Designing a minibinder against a DUF3343 domain-containing protein

This site asks a binder to cover greasy side chains while also satisfying the polar groups between them. The target, a DUF3343 domain-containing protein from Oscillospiraceae, presents a helix with exposed phenylalanine and methionine, hydrophobic strands, and a glycine-containing loop whose backbone offers hydrogen bonds. Glutamate and arginine add charges of both signs.

The target sequence is: MWKRTEKCVVAFSTTFAAMAMEAACRAAGLPGRIIPLPRSISAGCGLCWAGPAESREAIEELVIKKHLDVDGIYAMIL

The starting design, a helical minibinder of 81 residues, is: GDVRALIKEYIKLMEKAGGDPEFRELKELIERLEELADDDDDYYASIVKAIANFIVEAAKNPKNPREAFRYFVRFLKRLLD

The binder meets the target with its third and fourth helices. All structures and binding effects here are computed estimates that experiments would have to confirm.

Round 1 makes the swap Tyr71Thr in the binder's fourth helix, where the tyrosine rests against target Met19. Predicted affinity increases, and this becomes the best design so far. Threonine still reaches Met19, and elsewhere binder Asn53 gains a hydrogen bond to the backbone of target Ser13. A large ring is apparently unnecessary here, and the swap may let the binder settle a little differently.

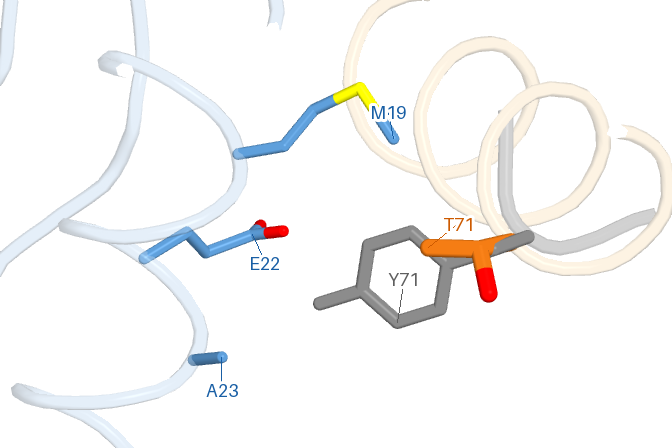
Tyr71Thr beside target Met19, Glu22 and Ala23, with the old side chain gray, the new one orange and target residues blue. Here and below, any dashes link polar atoms that lie close in one sampled model; a bond that most other predictions lack is treated as absent in the text.

Round 2 tries Leu79Tyr near the end of the same helix, where the leucine lies against target Ile34 and Leu47. Computed binding goes down sharply, so leucine stays. The tyrosine hydrogen bonds to target Glu22 and the Ile34 backbone but no longer touches Leu47. Binder Lys49 and Ala50 also lose their hydrogen bonds to the target loop at Gly44 and Cys45. The longer, more polar side chain probably fits this hydrophobic spot poorly, so that its new bonds come at the expense of existing ones.

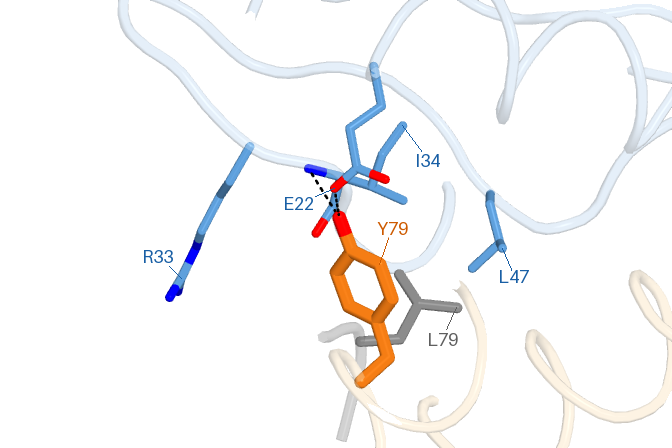
Leu79Tyr with target Glu22, Arg33, Ile34 and Leu47.

Round 3 combines Ser46Thr + Ala50Gly + Phe54Leu + Arg78Gln. In the binder's third helix, Ser46 touches target Pro36 and Gly46, Ala50 touches Leu47 and bonds through its backbone to Thr15 and Cys45, and Phe54 covers Thr15, Phe16 and Met19. In the fourth, Arg78 forms a salt bridge with target Glu22. The modelled interaction gets much weaker, and the set is dropped. No reliable bound arrangement emerges, so there are no new contacts to read. Glycine may loosen the helix, leucine covers less surface and glutamine lacks the charge, but their effects cannot be separated.

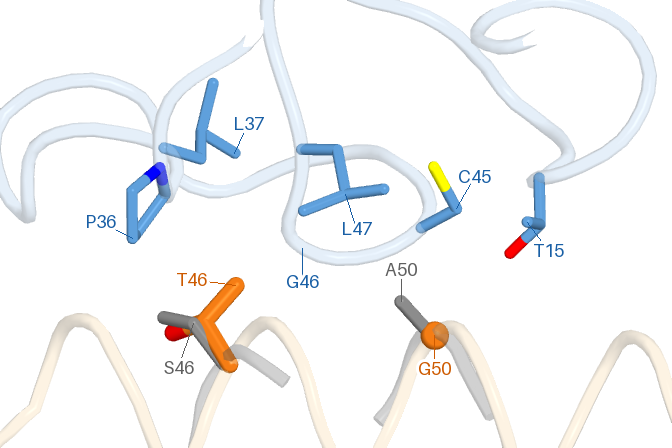
Ser46Thr and Ala50Gly overlaid on the earlier design's pose, near target Thr15, Pro36, Cys45, Gly46 and Leu47.

Round 4 pairs Ala50Phe + Phe54Ile, changing the alanine that sits against target Thr15, Cys45 and Leu47 and the ring that covers the target helix. Predicted affinity decreases greatly, and neither swap is kept. The binder cannot be placed with confidence. Where the backbones are close enough to hydrogen bond, a phenylalanine at binder position 50 probably has no room, though losing the ring at 54 could also contribute.

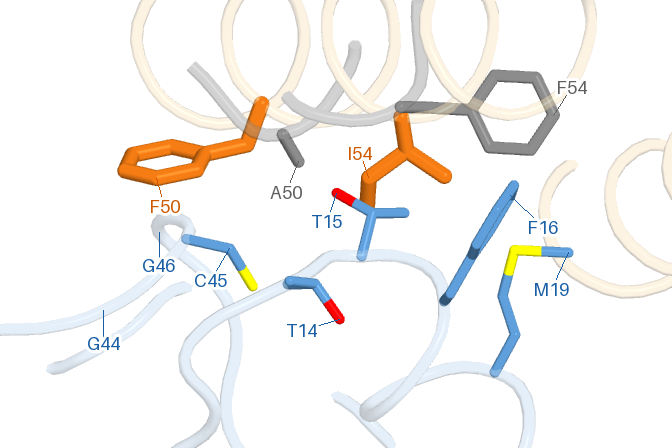
Ala50Phe and Phe54Ile overlaid on the earlier design's pose, near target Thr15, Phe16, Met19 and Cys45.

Round 5 tests Ser46Ile + Lys49Leu + Asn53Gln + Phe75Thr. Binder Ser46 lies by target Pro36 and Gly46, Lys49 bonds to the backbone of Gly44, and Asn53 bonds to the backbones of Ser13 and Thr15. Binder Phe75 spans target Met19, Glu22, Ile34 and Leu47. Computed binding goes far down, leaving no dependable pose, and the variant is discarded. Plausibly it disturbs both kinds of recognition, since leucine's side chain cannot hydrogen bond, glutamine moves the amide outward, and threonine cannot fill the space of a ring.

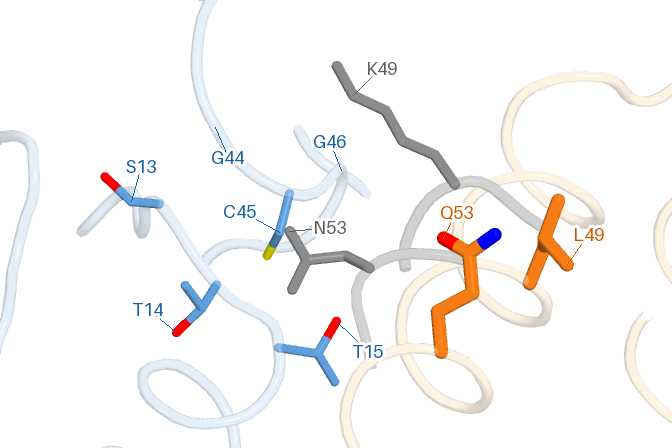
Asn53Gln and Lys49Leu overlaid on the earlier design's pose, near target Ser13, Thr15, Gly44 and Cys45.

Round 6 brings Ala45Gln + Ser46Asn + Glu57Ala + Glu67Lys. Binder Ser46 contacts target Pro36 and Gly46, and Glu57 leans on target Thr14 and Phe16. Ala45 in the third helix and Glu67 in the fourth make no lasting contact with the target. The modelled interaction gets stronger, and all four swaps carry forward. Asn46 hydrogen bonds to the backbone of target Leu37 and Ala57 stays against Phe16, although a salt bridge between binder Asp42 and target Arg39 is lost. An amide suits exposed backbone, and alanine may be a better neighbor for a nonpolar ring than glutamate, but no single swap can take the credit.

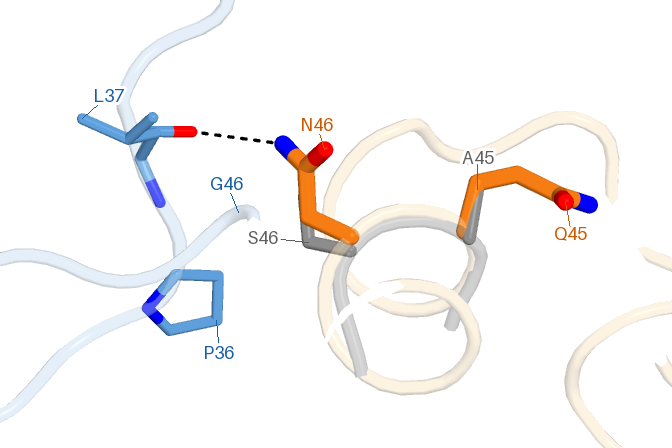
Ser46Asn and Ala45Gln with target Pro36, Leu37 and Gly46.

Round 7 applies Tyr43Arg + Ile47Glu + Arg78Glu + Asp81Trp. Binder Tyr43 and Ile47, in the third helix, both rest on target Pro36. Arg78 pairs with target Glu22 while sitting near the like-charged Arg26, and the binder's terminal Asp81 grazes target Arg33. There is a large decrease in predicted affinity, and the best design so far stands. With no trustworthy pose, the likely explanations are that charged residues make poor cover for proline and that Glu78 would repel Glu22.

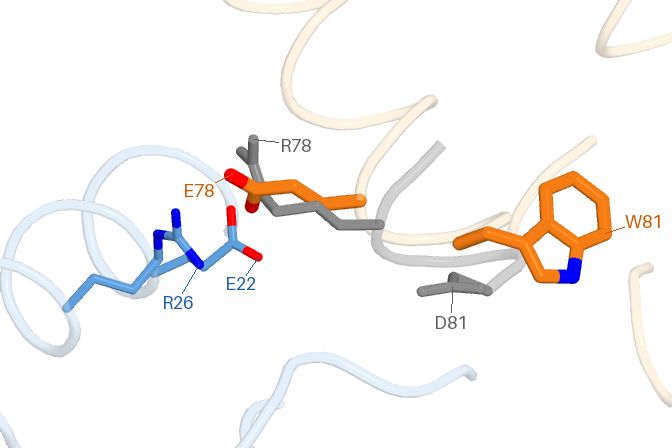
Arg78Glu and Asp81Trp overlaid on the earlier design's pose, near target Glu22 and Arg26.

Round 8 makes Asn46Ser + Thr71Phe. The asparagine bonds to the backbone of target Leu37 and touches Gly46, while the threonine contacts Met19. Computed binding goes down, so the pair is set aside. Serine keeps the Leu37 bond and also touches Pro36, and the phenylalanine only brushes Met19. These contacts do not clearly explain the loss or show which swap causes it.

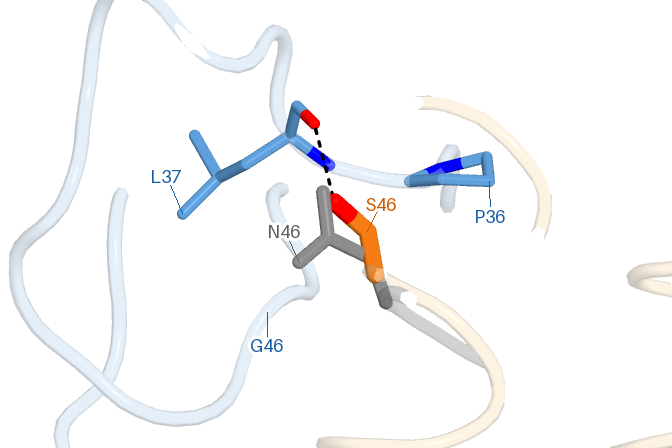
Asn46Ser with target Pro36, Leu37 and Gly46.

Round 9 tries Asn61His, at a binder loop position with no persistent target contact. Predicted affinity is essentially unchanged, and asparagine is retained. Histidine does not engage the target either. The salt bridge from binder Asp42 to target Arg39 returns without evident benefit, which suggests that it contributes little.

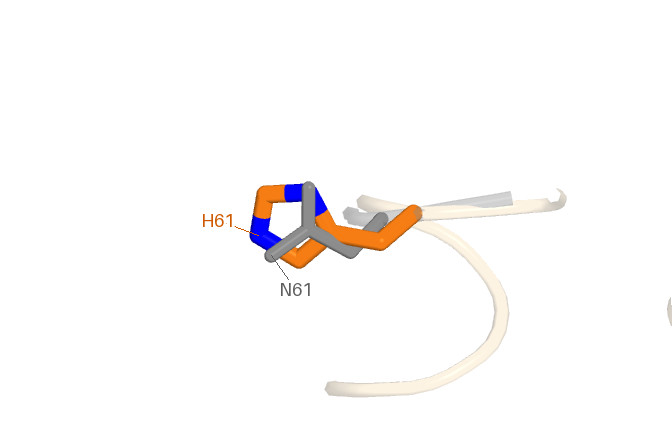
Asn61His, with no target residue near enough to draw.

Round 10 tests Phe72Leu in the fourth helix, where the ring lies over target Thr15 and Met19. The modelled interaction gets far weaker, and the swap is rejected. Leucine scarcely reaches Met19, and the binder shifts on the target. Some new contacts form, but binder Asn46 loses its bond to target Leu37 and Ile47 leaves Pro36. The broad ring seems to help set the binder's position, a job that a smaller hydrophobic side chain does not take over.

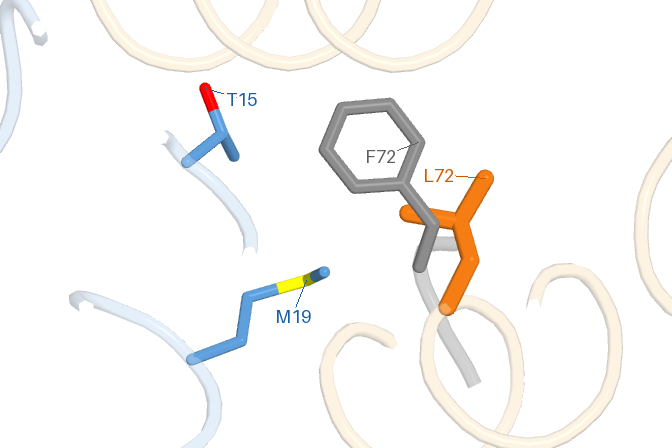
Phe72Leu with target Thr15 and Met19.

Round 11 makes Arg78Tyr. The arginine forms the salt bridge with target Glu22, lies near Arg26 and bonds through its backbone to Arg33. Predicted affinity decreases, so arginine stays. Tyrosine lies against Arg33 instead, and neighboring binder Leu79 loses its hold on target Arg33, Ile34 and Leu47. The salt bridge and the adjacent packing appear to be worth more than any relief from repulsion by Arg26.

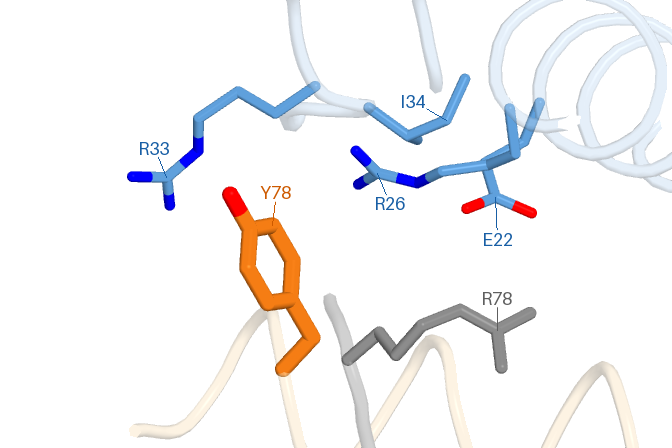
Arg78Tyr with target Glu22, Arg26, Arg33 and Ile34.

Round 12 applies Asp81Asn at the binder's C terminus, which has only a glancing contact with target Arg33. Computed binding holds about level, and the swap is not adopted. Asparagine makes the same marginal contact, so this side chain's charge probably matters little.

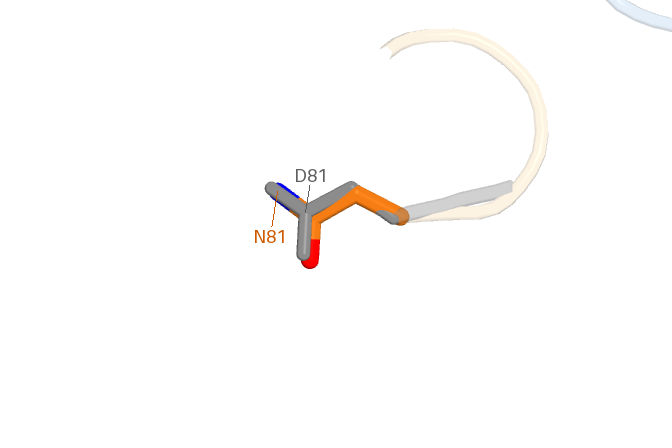
Asp81Asn, with no target residue near enough to draw.

Round 13 joins Asn61His + Thr71Phe, changing the loop residue that stays clear of the target and the threonine on target Met19. The modelled interaction remains about as strong, and the best design so far is unchanged. His61 finds no steady partner, and Phe71 just skims Met19. Since Asn61His alone is neutral, Phe71 looks roughly neutral too, which points tentatively to Asn46Ser as the cost in round 8.

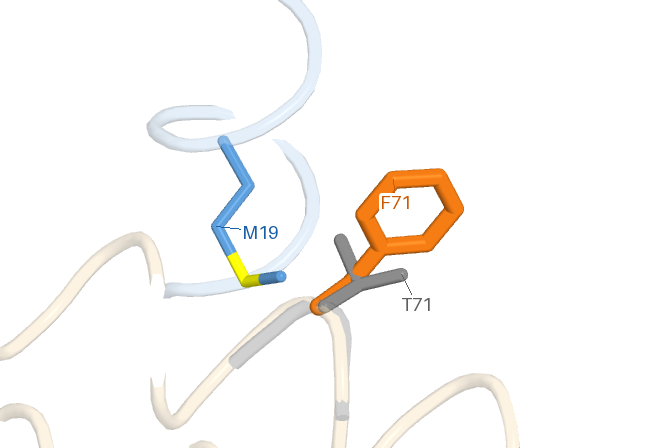
Thr71Phe with target Met19.

Round 14 combines Asn46Gln + Lys49Asn + Phe72Thr + Arg78Asn. On the target, the old residues contact Leu37 and Gly46 (Asn46), Cys45 (Lys49), Thr15 and Met19 (Phe72), and Glu22 and Arg33 (Arg78). Predicted affinity decreases steeply, and none of the swaps is kept. The variant has no convincing docked position. Replacing Phe72 or Arg78 alone is already costly, so those are reasonable suspects, though the other swaps may add to the damage.

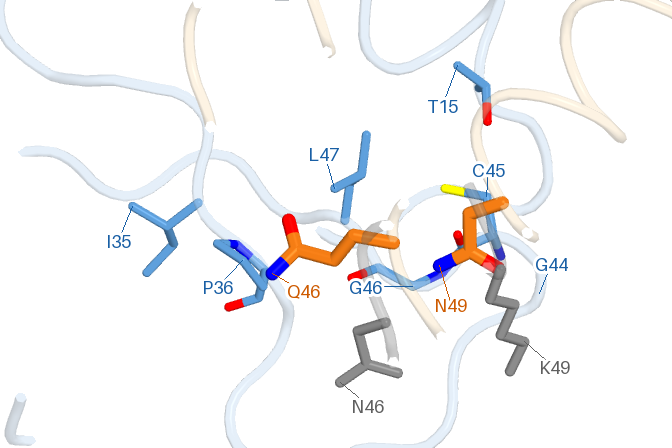
Lys49Asn and Asn46Gln overlaid on the earlier design's pose, near target Pro36, Gly44, Cys45 and Gly46.

Round 15 pairs Ile7Leu + Thr71Phe. Ile7, in the binder's first helix, has no regular contact with the target, and Thr71 touches target Met19. Computed binding goes up by a large margin, making this the best design so far. Leu7 remains off the interface and Phe71 again only brushes Met19, while binder Ala68 gains a contact with target Phe16. Given round 13, Leu7 or its combination with Phe71 is the likelier source, perhaps through altered packing of the binder's helices. Leu7 is not tested alone, however, and the contacts hardly explain so large a gain.

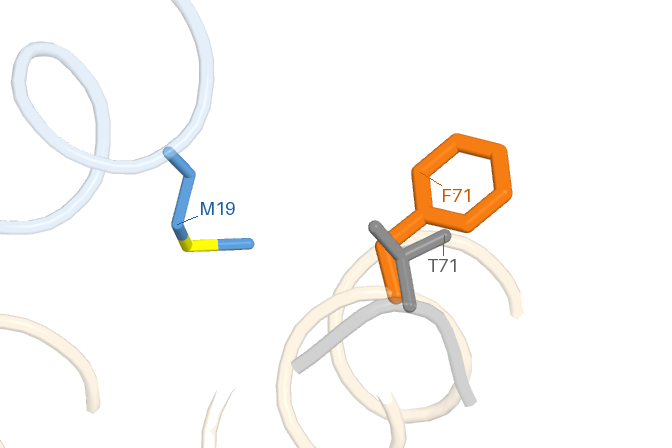
Thr71Phe beside target Met19.

Round 16 tries Phe54Gly in the third helix, where the ring covers target Thr15 and Phe16. The modelled interaction gets weaker, and phenylalanine is kept. Glycine hardly reaches either residue, and binder Asn53 loses its bond to target Ser13 and its contact with Cys45. Binder Ala58 and Phe75 pick up contacts with Phe16 and Thr15 respectively, but these apparently cannot replace the ring's coverage. Glycine may also make the helix less stable.

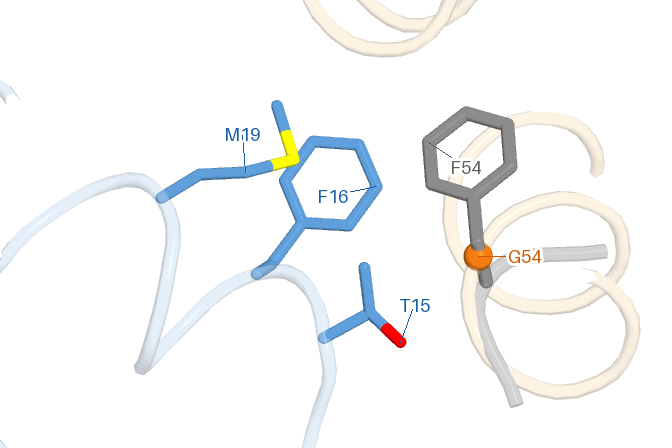
Phe54Gly with target Thr15, Phe16 and Met19.

The best design overall comes from round 15. It differs from the start by Ile7Leu + Ala45Gln + Ser46Asn + Glu57Ala + Glu67Lys + Tyr71Phe, with much higher predicted affinity and a confidently modelled interface.

Its sequence is: GDVRALLKEYIKLMEKAGGDPEFRELKELIERLEELADDDDDYYQNIVKAIANFIVAAAKNPKNPRKAFRFFVRFLKRLLD

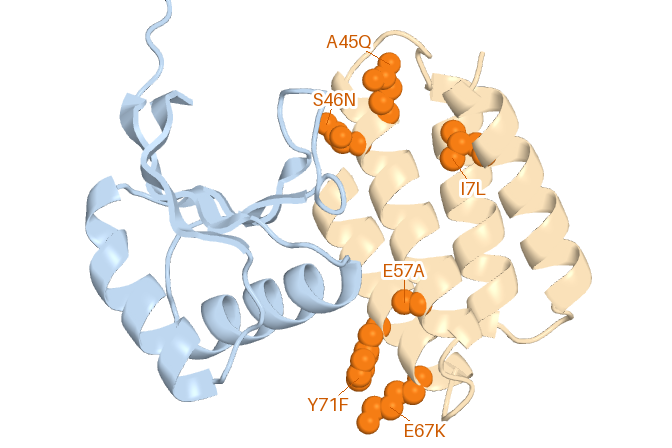
The whole final complex, with the target pale blue, the binder pale orange and side chains that differ from the start as orange spheres.

For this target, the predictions favor a binder with broad hydrophobic coverage. That means aromatic rings at binder positions 54 and 72 over target Thr15, Phe16 and Met19, and leucine at 79 against the strands around Ile34 and Leu47. Binder Phe75 bridges those surfaces, and Tyr43 and Ile47 cover target Pro36, although these three are only ever changed in groups.

Around that packing, the favored design offers hydrogen bonds to the target's backbone from Asn46, Lys49 and Asn53, and keeps a small alanine at 50 where the chains come close, again on evidence from grouped swaps. The predictions also prefer arginine at 78 opposite target Glu22. Binder positions 61, 71 and 81 look more tolerant, while Leu7 and Ala57 are worth keeping along with the swaps they arrive with. The changes to avoid, by these predictions, are shrinking the central rings, putting tyrosine at 79 or removing the positive charge at 78, and probably also crowding position 50 or placing charges against target Pro36.